Researcher: A histidine sits on a helical face of the target, with a glycine one turn along. The protein is an Hpt domain-containing protein from a Calditrichota bacterium, and the binder is a nanobody, numbered sequentially rather than by an antibody scheme.

Target: MGEVLNREELMARVDNDLELLGELIELYREDAPELLEQVRKAIEEHHGPNLKHYAHTLKGAVGNFCAQRAYELAYKLEKAGAENDFSTAAQDYQALVEELQRVEQALDGLASECAAGSSV

Starting nanobody: QVQLVESGGGLVQPGGSLRLSCAASGFIFGIIDMGWYRQAPGKQRELVARFLSFPSPEYADSVKGRFTISGDNAKNTVYLQMNSLKPEDTAVYYCNAEVILGLRTGETEDYWGQGTQVTVSS

Modelled complex:
């Protein structure tokens, strides 16, 4: 399958604890939409410090799920905020939203495995 | 709560090598990045290397080409290989982890190890 997230690395991060992984996925689902909205608002307002701040945390969150492309896109937005350079921010944000939808689908699959107690 | 334990410091002659280790324990999932900082007597703490920076690890200019940061995710451990050591590398080396406190708010916090002494004799 594609490299939306690195499953082997993620399982190592949670020490193969499927119950913990399931809890972390639910926490992410509950909180990530607000964080993503803060990124969108910072871009709309051309607020460099906020864009840097919220993109930095989003970068870390998706990095913890080992989602490399989402990580790269969030990093690009973080850099845009730090440099106060919004020239490609709307386009980069849209690409990030699309990649996060793919991440969400991958997490849905993992959550089903955690609930069912499926082996990897 | 993340706990960071450094090891590997010591006394070494100029040109020598040391390998520092930092083991993270407790809840490690929220770690955004890990790195090494150092503080020489009478100076401010300064960045040495950051591991999870993308697209590649970040290094202070003063250590590029001599120091290498690496990690072992299975053991929640980061390493700093220090080669071609110079007296000016003498410092207490601190492991740092940046951790998400609130995903919704974007808040983060830095966690620090106790530090390990590196002394390069002149």
């Amino acid at each position: 399958m594609g490299e939306v997230l690195n499953r082997e690395e993620l399982m190592a991060r949670v020490d193969n604890d499927l119950e913990l992984l399931g809890e972390l996925i639910e926490l992410y689902r509950e909180d990530a939409p607000e964080l993503l909205e803060q990124v969108r608002k910072a871009i709309e307002e051309h607020h460099g410090p906020n864009l840097k701040h919220y993109a930095h945390t989003l970068k870390g969150a998706v990095g913890n799920f080992c989602a490399q492309r989402a990580y790269e896109l969030a990093y690009k937005l973080e850099k845009a905020g730090a440099e106060n350079d919004f020239s490609t921010a709307a386009q980069d944000y849209q690409a990030l939203v699309e990649e996060l939808q793919r991440v969400e689908q991958a997490l849905d699959g993992l959550a089903s495995e955690c609930a069912a107690g499926s082996s990897v | 709560q993340v706990q960071l334990v450094e090891s590997g410091g010591g006394l070494v002659q100029p040109g020598g090598s040391l390998r520092l280790s930092c083991a993270a324990s407790g809840f490690i999932f929220g770690i955004i990045d890990m790195g090494w900082y150092r503080q020489a007597p009478g100076k401010q703490r300064e960045l040495v290397a950051r591991f999870l920076s993308f697209p590649s690890p970040e290094y202070a200019d003063s250590v590029k080409g001599r120091f290498t940061i690496s990690g072992d995710n299975a053991k929640n451990t980061v390493y700093l290989q220090m080669n071609s050591l110079k007296p000016e590398d003498t410092a207490v080396y601190y492991c740092n982890a940046e951790v998400i406190l609130g995903l919704r708010t974007g808040e983060t916090e830095d966690y620090w190890g106790q530090g390990t002494q590196v002394t390069v004799s002149s």

Modeller: That is the target's His56, beside Gly60. Every structure here is a prediction, and each effect on binding is inferred from computed interfaces, not measured. Each variant is compared with the template, the best nanobody so far.

Researcher: In CDR1, Ile32 rests on both of those residues. What does isoleucine 32 to valine do?

Modeller: Predicted affinity falls, and the variant has no reliable pose. Losing a methyl group may loosen the fit over the target's glycine.

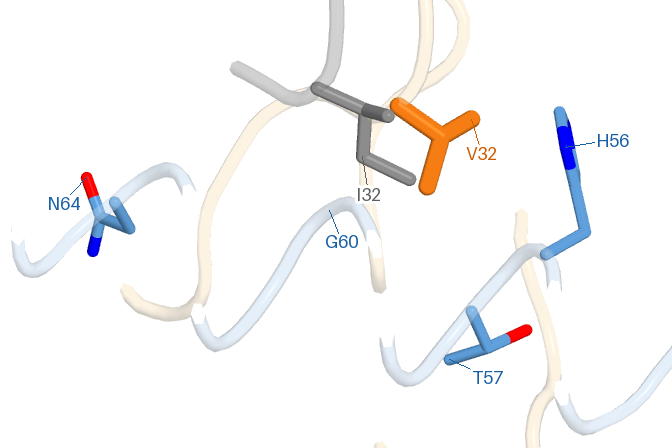
Isoleucine 32 to valine, with the old side chain gray, the new one orange, and target His56, Thr57, Gly60 and Asn64 blue. Each close-up shows one of several predicted models, with close polar atoms joined by dashes; the text counts only contacts that most of the models share.

Researcher: And phenylalanine 29 to glutamate? That CDR1 ring lies against target Val14, Leu24, Asn64 and Phe65.

Modeller: Predicted binding is far weaker, and the placement becomes uncertain. Burying a carboxylate in this mostly nonpolar patch would probably strip away its water with little compensation.

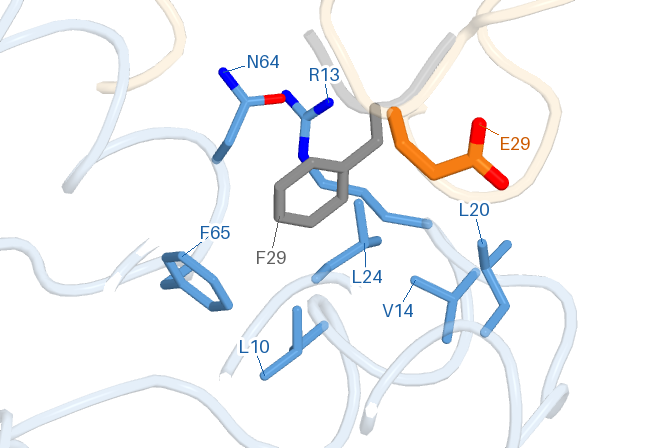
Phenylalanine 29 to glutamate, overlaid on the template's pose, with target Val14, Leu24, Asn64 and Phe65.

Researcher: In CDR3, Leu103 contacts target Tyr28, Asp31, Ala32 and Leu35. How does leucine 103 to arginine fare?

Modeller: It is strongly disfavored by the calculation, and no dependable pose emerges. Despite the nearby acid, this spot seems to suit a compact hydrocarbon better than a long, charged side chain.

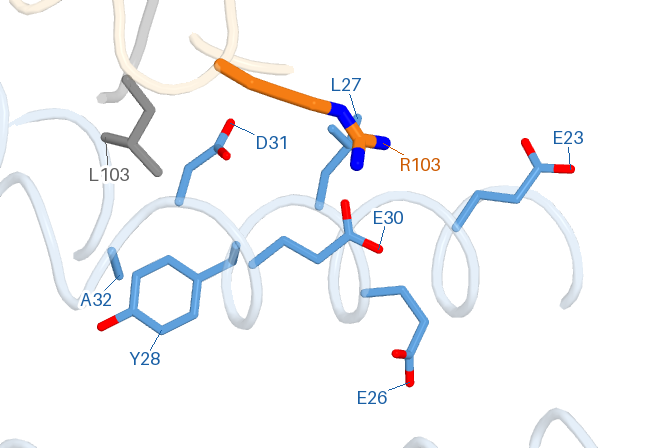
Leucine 103 to arginine, overlaid on the template's pose, with target Leu27, Tyr28, Asp31 and Ala32.

Researcher: What about isoleucine 32 to leucine, at the contact with target His56 and Gly60?

Modeller: It is expected to hurt badly, and the complex is poorly defined. Leucine has the same volume but branches farther from the backbone, so shape probably matters here.

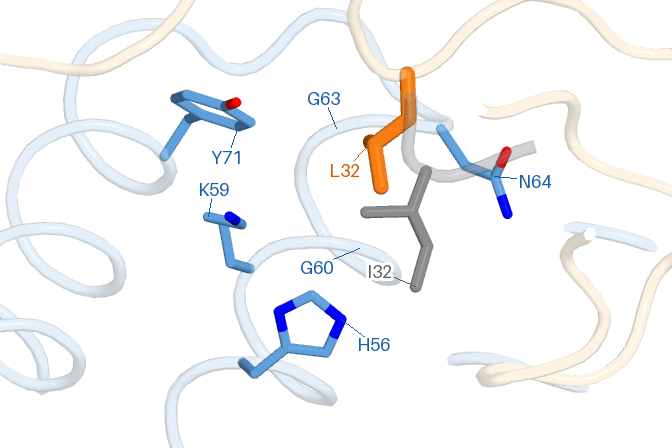
Isoleucine 32 to leucine beside target His56, Lys59, Gly60 and Asn64.

Researcher: The nanobody's Gly30 only grazes target Asn64. What happens with glycine 30 to leucine?

Modeller: The mutation is predicted to be neutral, so the template keeps glycine. Leucine also just brushes that asparagine, and presumably buries little extra surface.

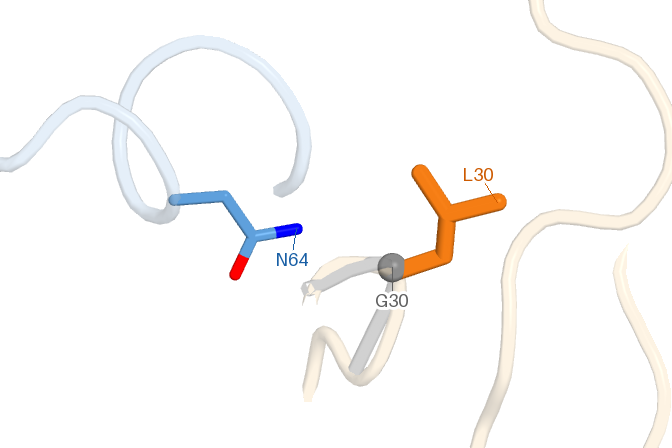
Glycine 30 to leucine near target Asn64.

Researcher: And glycine 106 to leucine? In CDR3, that glycine's backbone hydrogen-bonds to target Thr57.

Modeller: Predicted affinity falls sharply, with no trustworthy pose to inspect. A bulky side chain may keep the backbone from approaching the helix, or forbid a bend that glycine allows.

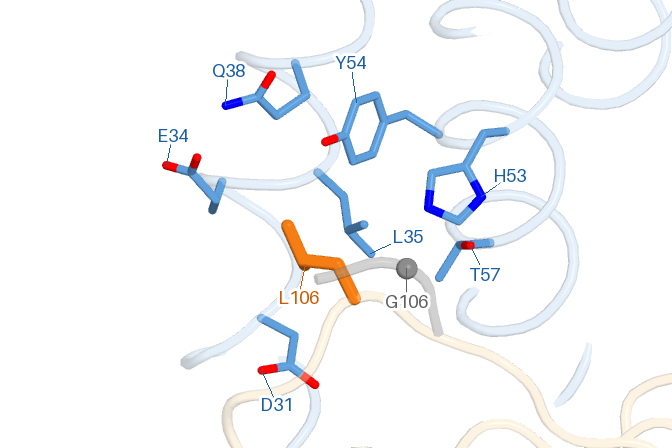
Glycine 106 to leucine with target Leu35, His53, Tyr54 and Thr57.

Researcher: How about phenylalanine 29 to valine, where the ring meets target Val14, Leu24, Asn64 and Phe65?

Modeller: That is predicted to be highly deleterious, and the docking is unresolved. Together with the glutamate variant, it suggests that the patch needs a side chain both nonpolar and large enough to span it.

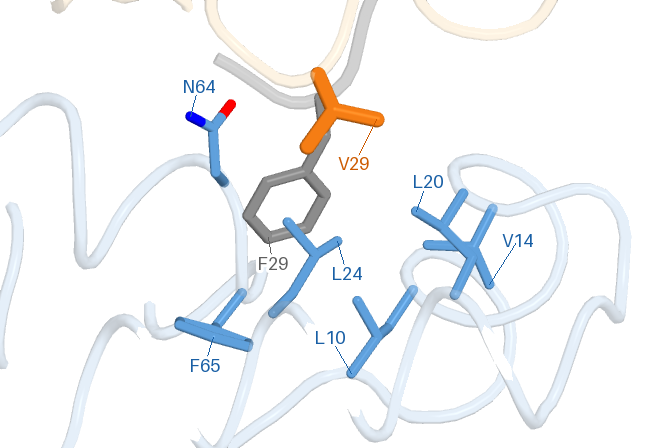
Phenylalanine 29 to valine among target Val14, Leu24, Asn64 and Phe65.

Researcher: Gly102 in CDR3 makes no consistent contact with the target. What does glycine 102 to serine do?

Modeller: Predicted affinity rises, and this variant becomes the template. Serine makes no lasting contact either, so the contacts don't explain the gain. It might restrict the loop's flexibility.

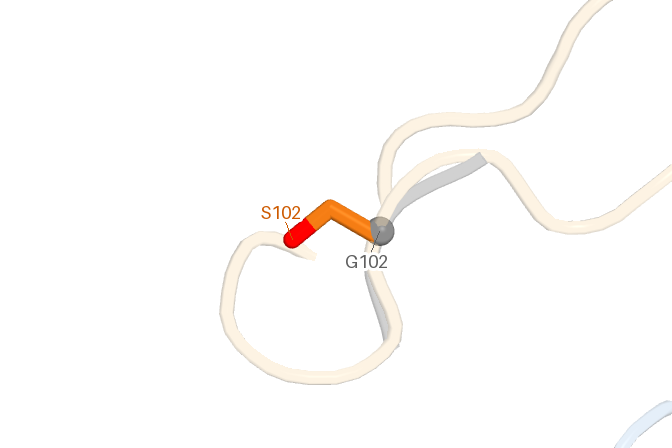
Glycine 102 to serine, with no target residue close enough to draw.

Researcher: With that serine in place, how does isoleucine 32 to leucine fare? The isoleucine still lies on target His56 and Gly60.

Modeller: Predicted binding is again much weaker. This time leucine can be placed, and it touches the same two residues. Keeping the same partners apparently doesn't ensure the same quality of fit.

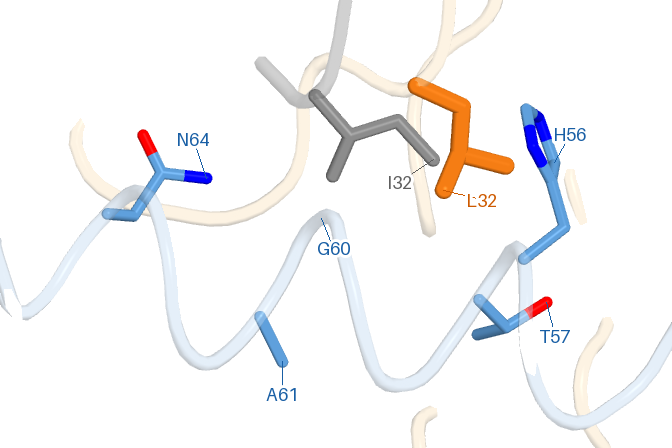
Isoleucine 32 to leucine with target His56, Thr57, Gly60 and Ala61.

Researcher: And isoleucine 32 to proline, over that same histidine and glycine?

Modeller: The calculation heavily disfavors it and gives no convincing pose. Proline constrains the backbone and removes its amide hydrogen, which could distort CDR1.

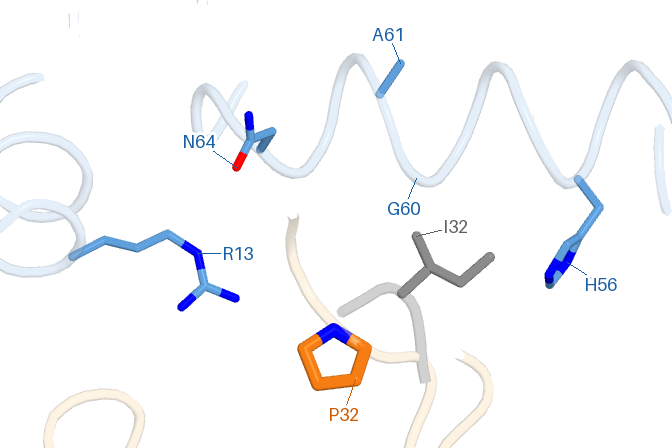
Isoleucine 32 to proline near target His56, Gly60, Ala61 and Asn64.

Researcher: One variant combines aspartate 33 to glutamate, phenylalanine 54 to tyrosine and glutamate 98 to aspartate. In the template, Asp33 has no steady partner, while Glu98 touches and hydrogen-bonds to target His56. Phe54, in CDR2, lies against target Glu72 and Tyr75, with a backbone hydrogen bond to the latter. What is predicted?

Modeller: The combination is expected to help, and all three mutations enter the template. Glu33 reaches target His56 and forms a salt bridge with target Lys59, though it sits near the like charge of target Glu78. The nanobody's Tyr54 contacts target Tyr71, Glu72 and Tyr75, without the backbone bond. Asp98 keeps the hydrogen bond to the histidine, and the nanobody's Thr108 now meets target Thr57. The longer acid's reach to lysine is a plausible contributor, but no mutation can be credited alone.

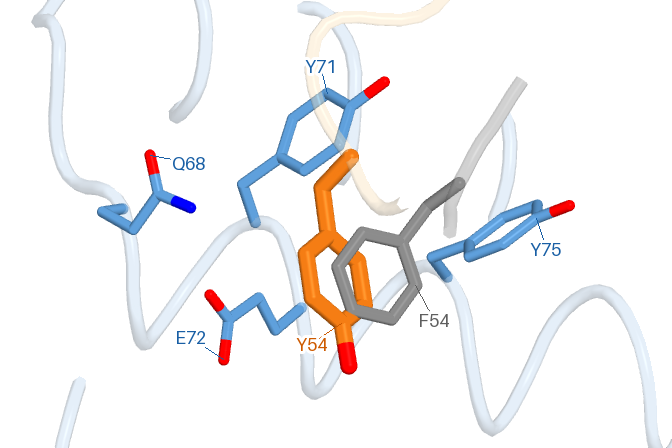
Phenylalanine 54 to tyrosine beside target Gln68, Tyr71, Glu72 and Tyr75.

Researcher: On this template, what does isoleucine 32 to valine do? The isoleucine's partners remain target His56 and Gly60.

Modeller: Predicted affinity is about unchanged, and isoleucine stays. Valine holds both contacts, although the nanobody's Ile100 loses touch with target Ala61. Like isoleucine, valine branches right next to the backbone, and the added contacts nearby may now make its smaller size tolerable.

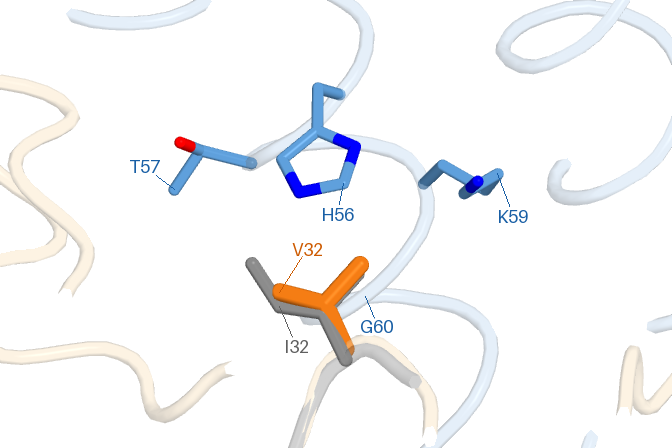
Isoleucine 32 to valine with target His56, Thr57, Lys59 and Gly60.

Researcher: What about threonine 108 to phenylalanine, at the CDR3 contact with target Thr57?

Modeller: Predicted binding is stronger, so the mutation is carried forward. Phenylalanine trades that contact for target His53 and His56. Its broad ring probably covers the two histidines in a way threonine cannot.

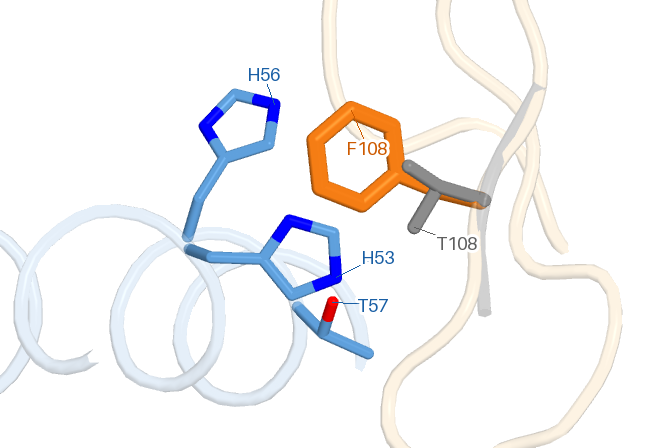
Threonine 108 to phenylalanine with target His53, His56 and Thr57.

Researcher: Pro55 in CDR2 leans on target Tyr75. How does proline 55 to glycine fare?

Modeller: It is predicted to be beneficial and joins the template. Glycine has no stable contact itself, but its neighbours change partners. The nanobody's Ser53 settles against target Tyr71 and gains a backbone hydrogen bond to it. The nanobody's Tyr54 leaves target Glu72 and Tyr75 and hydrogen-bonds to target Glu9. Removing proline's constraint likely lets the loop rearrange.

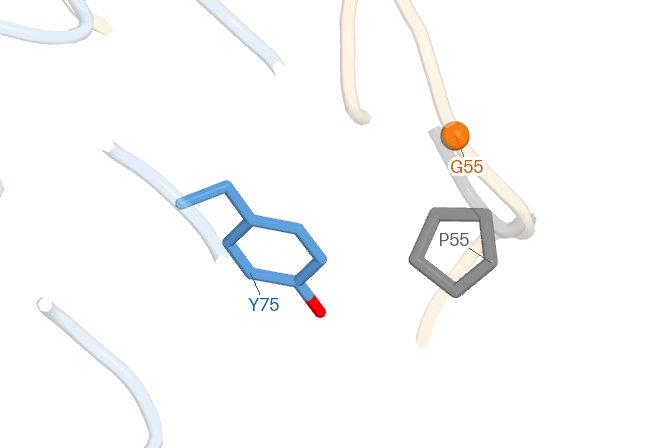
Proline 55 to glycine near target Tyr75.

Researcher: Another variant combines isoleucine 32 to leucine, tyrosine 54 to glutamine and threonine 105 to isoleucine. The isoleucine at 32 sits on target His56 and Gly60. The tyrosine bonds to target Glu9 and contacts target Cys66, Gln68 and Tyr71, while the threonine only skims the target's own Tyr54. What happens?

Modeller: Predicted affinity falls steeply, so the template stands. The nanobody shifts, putting its Leu32 against target Lys59, Gly60 and Tyr71. Its Gln54 keeps the tyrosine's packing partners but lacks the hydrogen bond, and its Ile105 meets target Tyr28, Asp31, Leu35 and Ala61.

Elsewhere, the nanobody's Glu33 gains a hydrogen bond to target Tyr71, and its Glu58 touches target Tyr75 and forms a salt bridge with target Lys79. However, its Phe29 loses target Val14 and Asn64, so the new contacts may come at the expense of an anchor. Leucine at 32 is disfavored alone on earlier templates, which makes it a suspect, but the three effects cannot be separated.

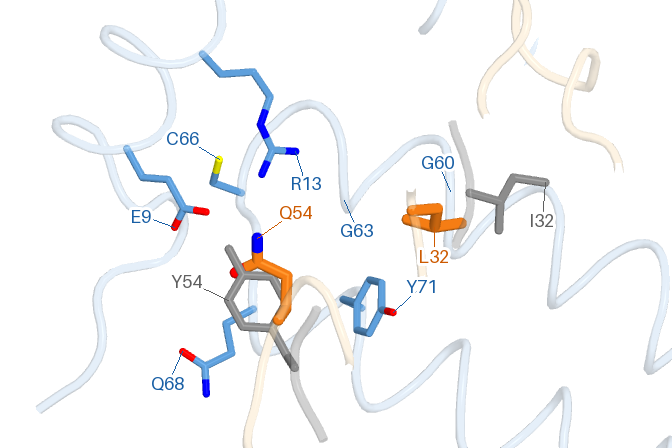
Tyrosine 54 to glutamine and isoleucine 32 to leucine, with target Glu9, Gly60, Cys66, Gln68 and Tyr71.

Researcher: Which design comes out best overall?

Modeller: The template carrying Glu33, Tyr54, Gly55, Asp98, Ser102 and Phe108. Its predicted binding is far stronger than the starting nanobody's, and its interface is modelled with confidence.

Final nanobody: QVQLVESGGGLVQPGGSLRLSCAASGFIFGIIEMGWYRQAPGKQRELVARFLSYGSPEYADSVKGRFTISGDNAKNTVYLQMNSLKPEDTAVYYCNADVILSLRTGEFEDYWGQGTQVTVSS

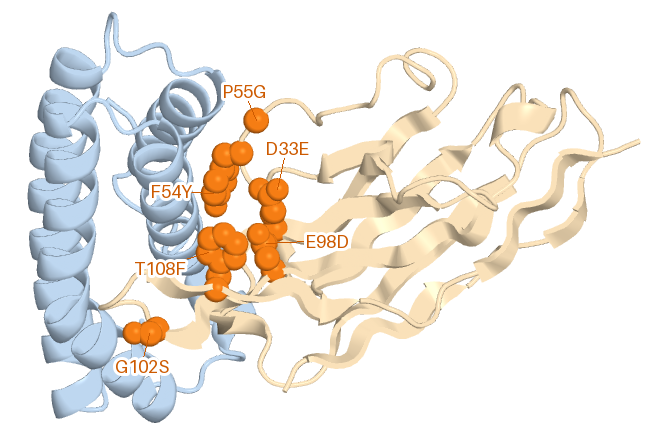
The final complex, with the target pale blue, the nanobody pale orange and the side chains that differ from the start as orange spheres.

Researcher: So what does this target want from a binder?

Modeller: The predictions favor three nonpolar anchors. These are a large ring at nanobody position 29 against target Val14, Leu24 and Phe65, isoleucine at 32 over target His56 and Gly60, and leucine at 103 against target Tyr28 and Leu35. They also favor glycine at 106, whose backbone bonds to target His53 and Thr57, and an aromatic ring at 108 across the two histidines.

Three nanobody residues are favored as a set: Glu33 paired with target Lys59, Asp98 bonded to target His56, and Tyr54 against target Tyr71. Its Gly55 and Ser102 are each expected to help without steady contacts, perhaps through loop shape.

The calculations advise against an acid or a small side chain at nanobody position 29, arginine at 103 and bulk at 106. At 32 they disfavor leucine and proline, and valine is at best neutral.